Nanobody mutants against a DUF3969 family protein

Target, a DUF3969 family protein from Enterobacterales: MKNDMSVIVSMLCKKTPKVMNLIQESLDIFIALRCSSVEEIMNDKTLLDDLNRYVNETLYDEMDLEYGSVIIKIVSNK

Starting nanobody binder, numbered sequentially along the chain: QVQLQESGGGLVQPGGSLRLSCAASGFTFEFFGMSWVRQAPGEGREWVSYIERFGGNTYYADSVKGRFTIARDNVKNTLYLLMDSLKSDDTAVYYCARLSFRGRDPTDLSNYKVWGQGTQVTVSS

The predicted pose of the binder on its target:
């Protein structure tokens, strides 16, 4: 993905390296298995909803964070 | 909300068959490995079978290998356990459970936080 997109992470929980690493890992896994690119997620609201559900599920599993503690958005840089 | 709901248990004679179902809701079912775990009266929980995310490899405890089959339907968000050649030793409450994101050993029950309420299987003559 070249530089036209940004991933915005809104957090209601404490930002720690462990939480940030887990978010990045789950994001990377979702993209690799469900998508061709981050751009595809921006253009498909269902994919964005599924991504958010997956990331929050992994945070619940590993960090005991409530669902909805993290919201991921994909926006155009320009 | 994340939920797992088992069904299909019942009373069966030795040598009989049952199919258990586990309806999953509130999470991205296909992205998680799933297990069946059972608990006989007065015993601890015993891992029975595991199926990888997306429907990859399947794994079984030695006590059920060749008799039980785990399967998943990622469209219906449902996990199954097909039980054949049932024995009295198979009498237990059967739970479905979701392996945690970083759980590497599905036989280690500490890797499970999300459980169903269980369904009773009783094998008696």
């Amino acid at each position: 993905m070249k530089n036209d997109m940004s991933v915005i992470v809104s957090m209601l929980c404490k930002k720690t390296p462990k939480v940030m690493n887990l978010i990045q890992e789950s994001l990377d896994i979702f993209i690799a298995l469900r998508c061709s690119s981050v751009e595809e997620i921006m253009n498909d609201k269902t994919l964005l909803d599924d991504l958010n559900r997956y990331v929050n599920e992994t945070l619940y599993d590993e960090m005991d964070l409530e669902y909805g503690s993290v919201i991921i958005k994909i926006v155009s840089n320009k | 909300q994340v939920q797992l709901q088992e069904s299909g248990g019942g009373l069966v004679q030795p040598g009989g068959s049952l199919r258990l179902s586990c309806a999953a809701s509130g999470f991205t079912f296909e992205f998680f490995g799933m297990s069946w775990v059972r608990q006989a009266p007065g015993e601890g929980r015993e891992w029975v079978s595991y199926i990888e995310r997306f429907g990859g490899n399947t794994y079984y405890a030695d006590s059920v290998k060749g008799r039980f089959t785990i399967a998943r339907d990622n469209v219906k968000n449902t996990l199954y356990l097909l039980m054949d050649s049932l024995k009295s030793d198979d009498t237990a409450v059967y739970y479905c459970a979701r392996l945690s994101f970083r759980g590497r050993d599905p036989t280690d029950l500490s890797n499970y936080k999300v459980w169903g309420q269980g369904t009773q299987v009783t094998v008696s003559s």

All structures and outcomes here are computed predictions, with no experimental check.

1. With Phe27Asn in CDR1 and Phe101Leu in CDR3, the predicted association of this binder with the target seems about the same. Neither the starting design nor the mutant is placed on the target with confidence, so the comparison says little about either phenylalanine. The starting design remains the parent sequence, the one on which further mutations are made.

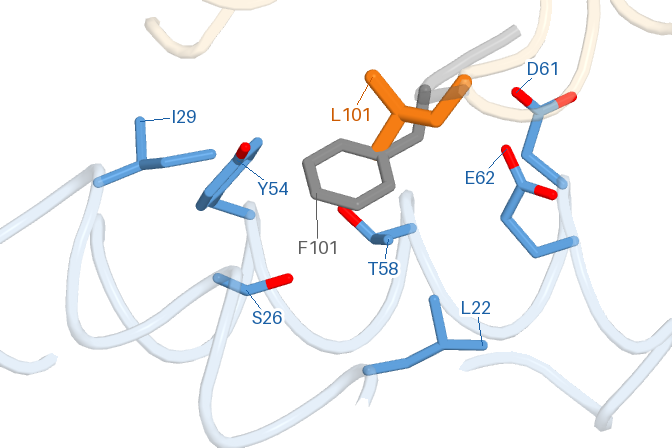
Binder mutation Phe101Leu, with the old side chain in gray, the new one in orange and target residues, including Leu22, Ile29 and Thr58, in blue. Throughout, dashed lines are the polar contacts of just the one model drawn; the description keeps to bonds found in a majority of the models.

2. Phe32Trp in the binder's CDR1 is expected to raise affinity for the target. The binder now adopts a defined pose, in which Trp32 lies against target Tyr54, Glu57, Thr58 and Asp61 and hydrogen-bonds to Glu57. The indole probably helps by offering a broader surface and an NH donor that phenylalanine lacks. This mutant becomes the parent sequence.

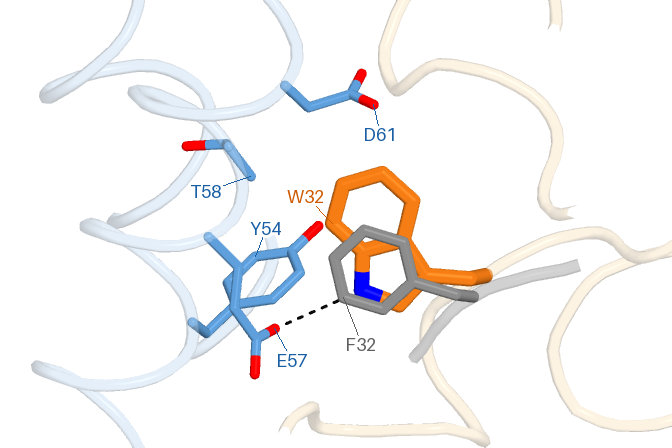
Binder mutation Phe32Trp with target Tyr54, Glu57, Thr58 and Asp61.

3. Phe54Met in CDR2 and Lys113Ile in CDR3 are predicted to leave the stability of the complex essentially unchanged. Methionine keeps the hydrophobic contact with target Leu33. Isoleucine gives up the lysine's salt bridge to target Asp64 and hydrogen bond to the target Tyr60 backbone, and only grazes Asp61. Those polar links therefore appear dispensable. Neither mutation is kept.

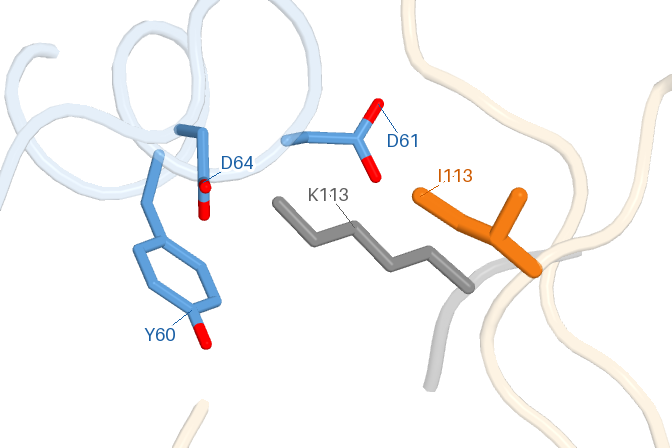
Binder mutation Lys113Ile with target Tyr60, Asp61 and Asp64.

4. There is reason to expect that Phe31Tyr in CDR1, with Arg102Tyr and Lys113His in CDR3, makes binding neither stronger nor weaker. Binder Tyr31 still meets target Phe30, Arg34 and Tyr54. Tyr102 replaces a salt bridge to target Glu25 with a hydrogen bond and adds packing against Leu22, while binder His113 bonds to target Asp61. New contacts plausibly offset those lost, and the parent sequence stays.

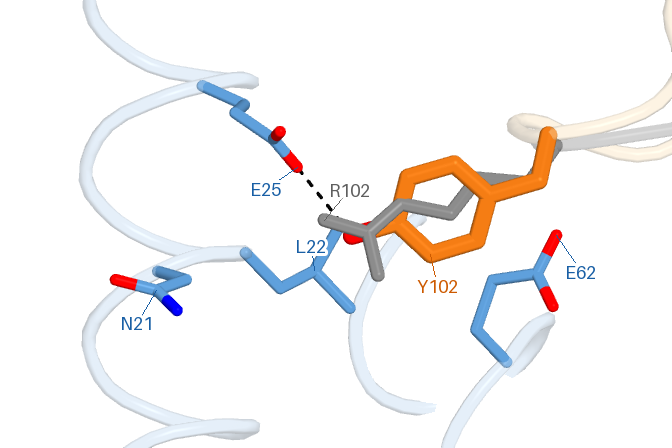
Binder mutation Arg102Tyr with target Asn21, Leu22, Glu25 and Glu62.

5. With Phe27Met and Phe101Val, the modelled association seems to deteriorate, and the pose becomes uncertain. In the parent sequence, Phe27 touches target Glu57, while Phe101 sits among target Leu22, Glu25, Ser26, Ile29, Thr58 and Glu62. Valine is probably too small to fill that site between helices, although the two mutations are not tested separately. Both are dropped.

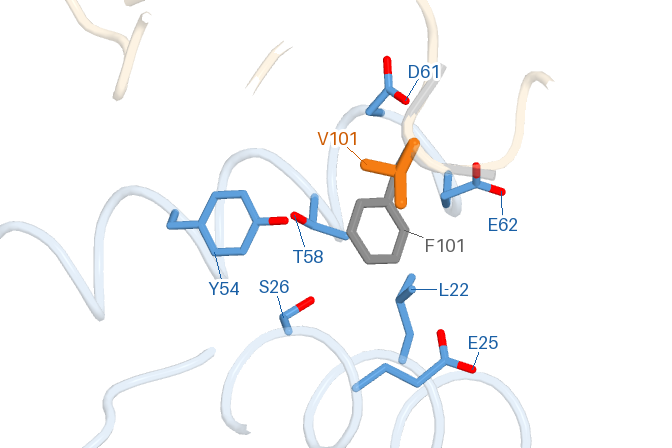
Binder mutation Phe101Val with target residues including Leu22, Ser26, Thr58 and Glu62.

6. Thr28His in CDR1 and Gly55Thr in CDR2 are expected to raise affinity. Binder His28 preserves the side-chain and backbone hydrogen bonds to target Glu57, adds one to Asp50 and reaches Tyr54. Binder Thr55, like the glycine, makes no lasting contact. The longer reach of histidine may help, but so might a stiffer CDR2 loop. Both mutations enter the parent sequence.

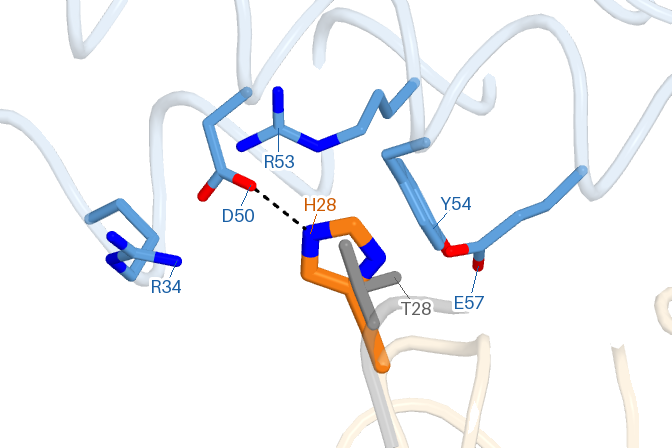
Binder mutation Thr28His with target Arg34, Asp50, Arg53, Tyr54 and Glu57.

7. His28Thr and Phe29Val in CDR1, with Asn57Asp in CDR2, are predicted to stabilize the complex greatly. The restored Thr28 hydrogen-bonds to target Arg53 and Glu57, whereas binder positions 29 and 57 have no persistent contact before or after. Binder Phe31 shifts from target Ile29, Phe30 and Leu33 to Asp50, Arg53 and Glu57. This suggests a reseated CDR1, though no single mutation can be credited. The mutant becomes the parent sequence.

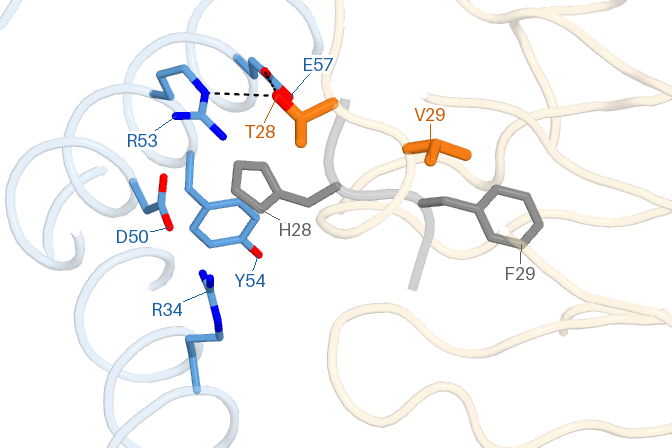
Binder mutations His28Thr and Phe29Val with target residues including Asp50, Arg53 and Glu57.

8. There is reason to expect that Phe54Asn in CDR2 and Ser100Gly in CDR3 make binding much weaker. Binder Phe54 covers target Phe30, Leu33, Arg34 and Tyr54, but the small, polar asparagine reaches only Leu33. Binder Thr28 and Glu30 also lose their bonds to target Glu57 and Arg34, respectively. Lost hydrophobic packing is a likely cause, though Gly100, at the edge of the interface, could also loosen CDR3. Neither mutation is kept.

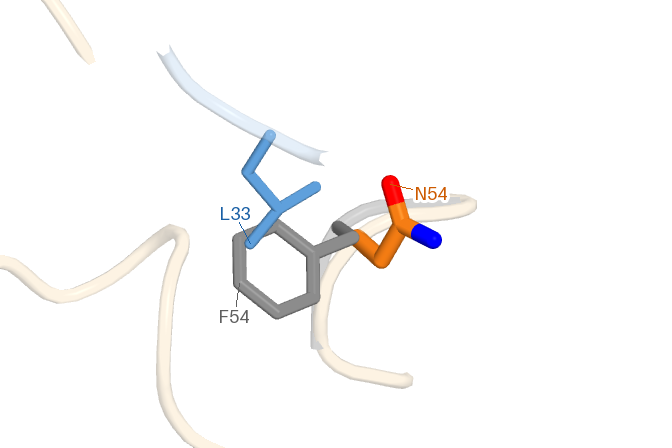
Binder mutation Phe54Asn with target Leu33, the old binder superposed on the new pose.

9. With Asp57Asn, the predicted association seems to hold. Neither side chain at this binder position stays in contact with the target. Because this reverses one mutation of mutant 7, that gain probably arises from binder position 28, position 29 or both. The parent sequence retains Asp57.

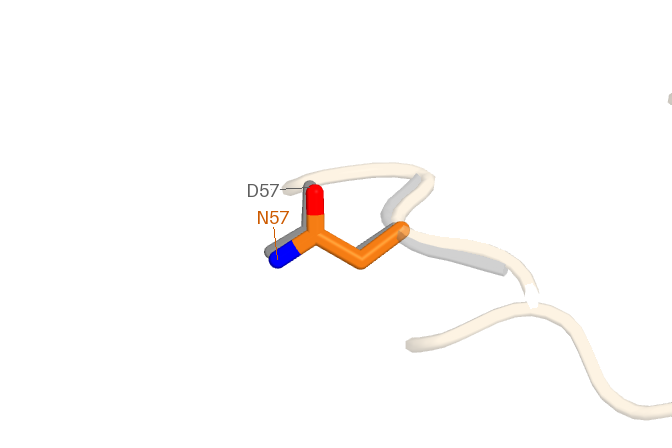
Binder mutation Asp57Asn, with no target residue near enough to draw.

10. Phe27Asn, Glu30Gln and Phe31Trp in the binder's CDR1 are expected to lower affinity sharply. Neutral Gln30 cannot keep the salt bridge to target Arg34. Binder Trp31 leaves target Arg53 and Glu57 for Phe30 and Arg34, and binder Thr28 loses its hydrogen bonds to target Glu57. Position 27 remains peripheral. The bulkier ring may displace the loop, but its effect is not isolated. The parent sequence stays.

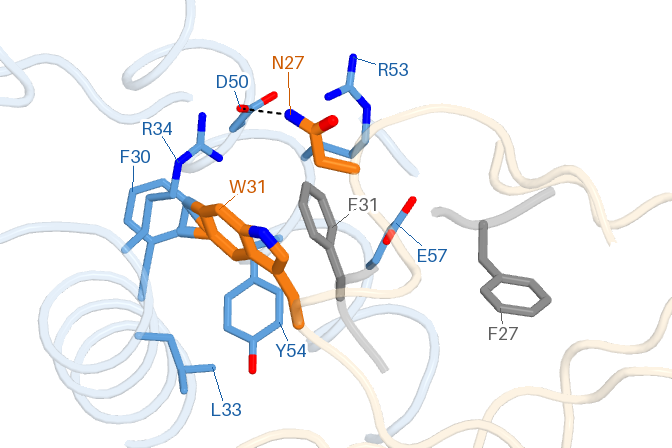
Binder mutations Phe31Trp and Phe27Asn with target residues including Phe30, Arg34, Asp50 and Tyr54.

11. Thr28Tyr and Arg102His are predicted to destabilize the complex severely. Binder Tyr28 keeps the backbone hydrogen bond to target Glu57 but loses the threonine's side-chain bonds to Arg53 and Glu57. Binder His102 makes hydrogen bonds to target Glu25 and Glu62 where arginine makes salt bridges. A mostly neutral histidine probably suits this acidic pair less well, and either mutation may contribute. Both are dropped.

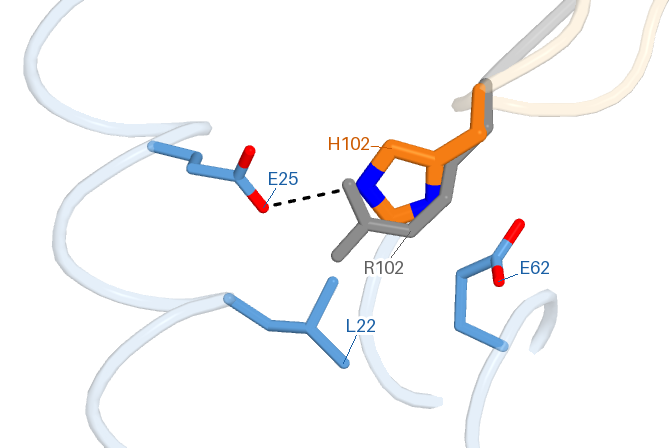
Binder mutation Arg102His with target Leu22, Glu25 and Glu62.

12. There is reason to expect that Val29Ile makes binding neither stronger nor weaker. Neither residue has a sustained contact with the target, and these similar branched hydrophobic side chains presumably support CDR1 equally well. The parent sequence keeps Val29.

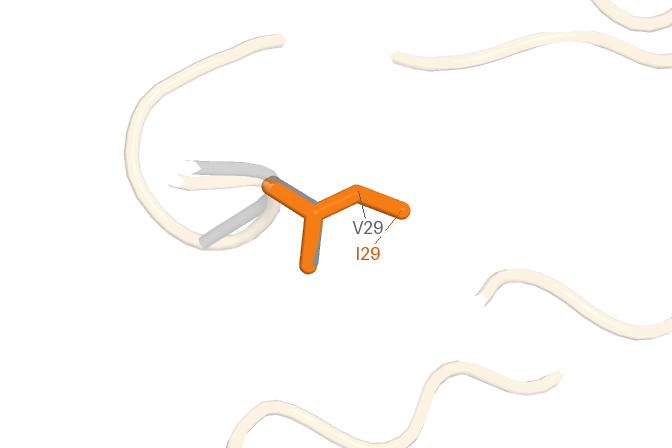
Binder mutation Val29Ile, with no target residue near enough to draw.

13. With Phe31Asp and Arg102Met, the modelled association seems to deteriorate. Binder Asp31 gains a salt bridge to target Arg34 but gives up packing against Asp50, Arg53 and Glu57, and binder Thr28 no longer bonds to target Glu57. Met102 rests against target Leu22 and Glu62 without the arginine's salt bridges. The new contacts apparently do not repay these losses, and the parent sequence stays.

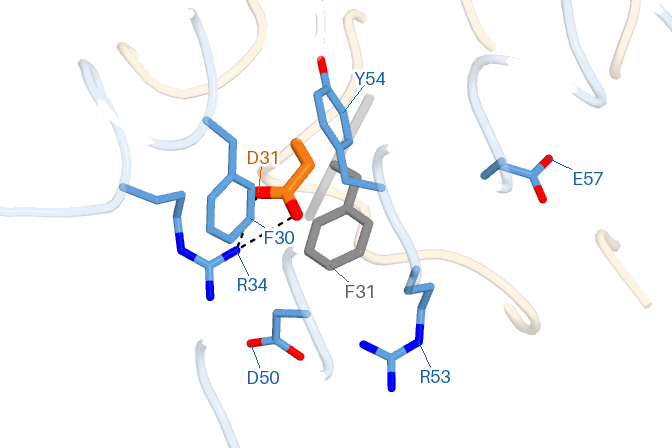
Binder mutation Phe31Asp with target residues including Arg34, Asp50, Tyr54 and Glu57.

14. Glu30Asp and Trp32Phe in the binder are expected to lower affinity. The shorter Asp30 only brushes target Arg34, without a salt bridge. Binder Phe32 still lies against target Glu57 but loses the hydrogen bond to it and the packing with Thr58 and Asp61. Binder Arg102 also loses its salt bridge to target Glu62. The result agrees with the preference for tryptophan in mutant 2, and neither mutation is kept.

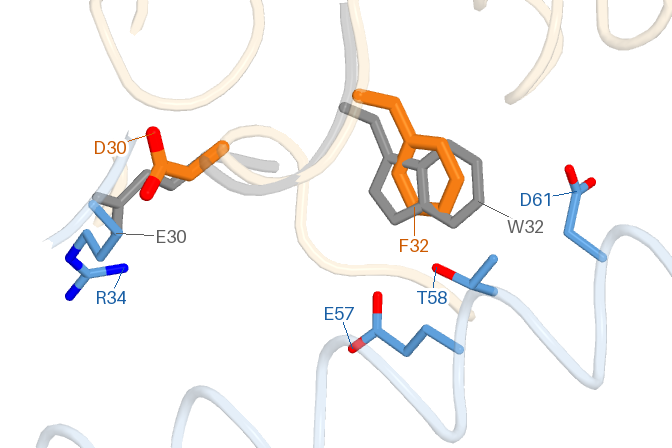
Binder mutations Trp32Phe and Glu30Asp with target Arg34, Glu57, Thr58 and Asp61.

15. Phe31Leu alone is predicted to destabilize the complex severely. Leucine stays on target Tyr54 but moves from Asp50, Arg53 and Glu57 toward Phe30 and Arg34. Binder Thr28 loses its hydrogen bonds to target Glu57, and binder Glu30 its salt bridge to target Arg34. The flat aromatic ring thus appears to position its CDR1 neighbours in a way that hydrophobicity alone does not. The parent sequence keeps Phe31.

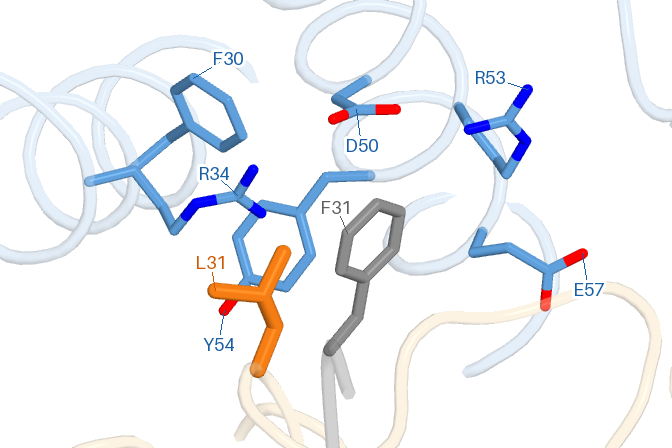
Binder mutation Phe31Leu with target residues including Phe30, Arg34, Tyr54 and Glu57.

16. There is reason to expect that Glu30Asp and Thr55Ser make binding neither stronger nor weaker. The salt bridge from binder position 30 to target Arg34 disappears, as does the glancing contact of position 55 with target Leu33. That bridge seems to matter little, which points to Trp32Phe as the likelier cause of the decline in mutant 14. The parent sequence stays.

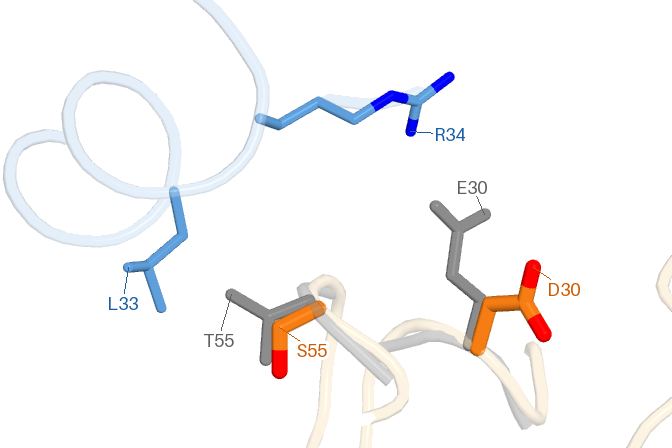
Binder mutations Glu30Asp and Thr55Ser with target Leu33 and Arg34.

17. With Trp32Leu and Ser100Glu, the predicted association seems to hold. Leucine loses the tryptophan's packing and its hydrogen bond to target Glu57, and Glu100 brings a negative charge close to target Glu62. Binder Phe54 and Thr55 gain packing against target Ile29 and Leu33, respectively, but the contacts do not clearly explain this tolerance. Neither mutation is kept.

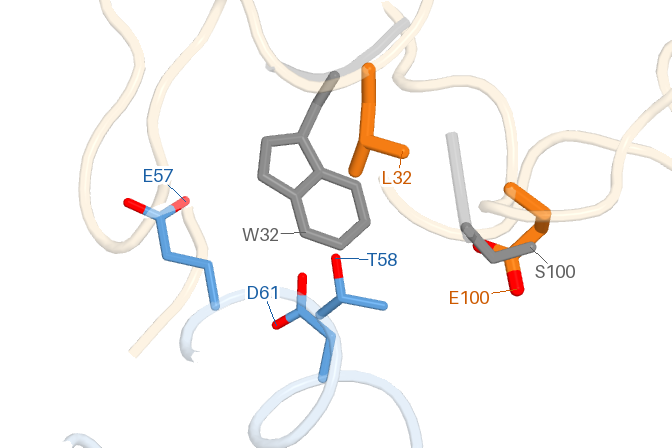
Binder mutations Trp32Leu and Ser100Glu with target Glu57, Thr58 and Asp61.

18. Phe27Tyr and Trp32Met in the binder are expected to lower affinity. Either ring at position 27 only skims target Glu57. Met32 loses the hydrogen bond to that residue and retains just faint contact with target Thr58 and Asp61. Loss of the indole is the probable cause, although mutant 17 suggests that its cost depends on the replacement or on accompanying mutations. The parent sequence stays.

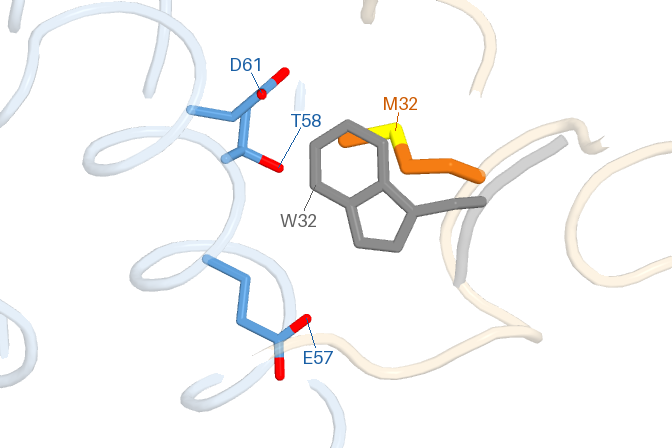
Binder mutation Trp32Met with target Glu57, Thr58 and Asp61.

19. Phe27Leu in CDR1, Arg53Thr in CDR2 and Arg98Ser in CDR3 are predicted to destabilize the complex severely, leaving no reliable pose. In the parent sequence, binder Arg53 lies against target Ile29 and hydrogen-bonds to target Tyr54, while binder Arg98 forms a salt bridge with target Asp61. Short, neutral side chains probably cannot replace these interactions, though each mutation's share is unknown. All are dropped.

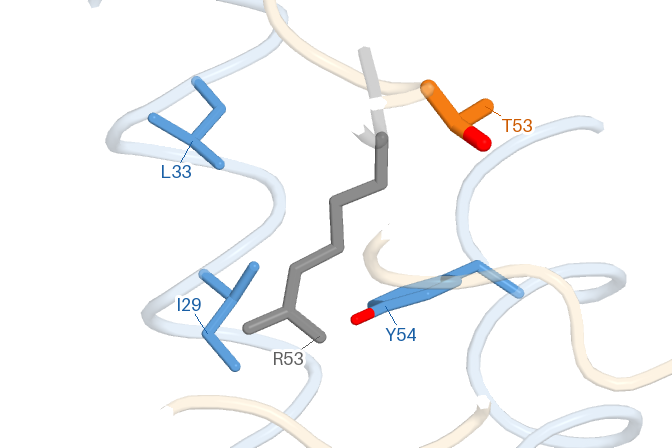
Binder mutation Arg53Thr with target Ile29, Leu33 and Tyr54, the mutant superposed on the earlier design's pose.

The best design overall is mutant 7, which differs from the start by Phe29Val, Phe32Trp, Gly55Thr and Asn57Asp. It is predicted to bind far better than the starting design, and its interface is modelled with confidence.

Final sequence: QVQLQESGGGLVQPGGSLRLSCAASGFTVEFWGMSWVRQAPGEGREWVSYIERFTGDTYYADSVKGRFTIARDNVKNTLYLLMDSLKSDDTAVYYCARLSFRGRDPTDLSNYKVWGQGTQVTVSS

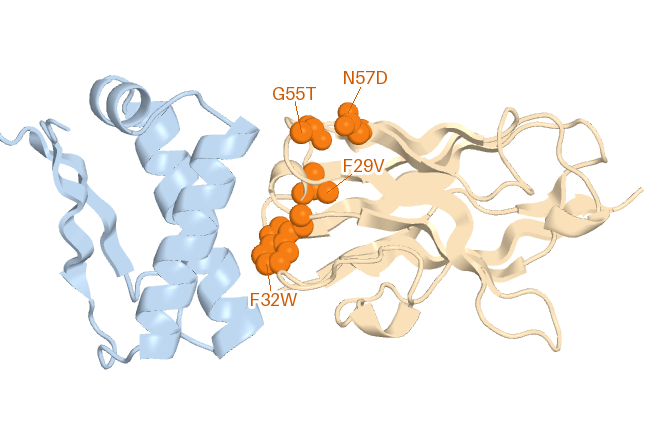
The whole final complex, with the target in pale blue, the binder in pale orange and side chains that differ from the start as orange spheres.

Against this helical, largely acidic site, the predictions favor aromatic packing surrounded by hydrogen-bond donors and positive charges. In CDR1, they favor Thr28 bonded to target Arg53 and Glu57, Phe31 lying along the same helix, and Trp32 both packing against and bonding to target Glu57. Binder position 31 seems to need a ring of moderate size: tyrosine is tolerated in an earlier parent sequence, whereas leucine and the mutants carrying tryptophan or aspartate fare worse. Valine or isoleucine suits binder position 29, probably by shaping the loop.

In the other loops, the favored design places binder Phe54 over target Phe30 and Leu33, and binder Phe101 among target Leu22, Ile29 and Thr58. Binder Arg53 bonds to target Tyr54, Arg98 pairs with target Asp61, and Arg102 with target Glu25 and Glu62. Support for these positions comes only from combined mutations, and methionine at 54 and tyrosine at 102 are tolerated in an earlier parent sequence. The salt bridges of binder Glu30 and Lys113 appear optional.

The predictions argue against small side chains at binder positions 54 and 101, against removing the interface arginines without replacing their contacts, and against CDR1 changes that break the hydrogen bonds between binder position 28 and target Glu57.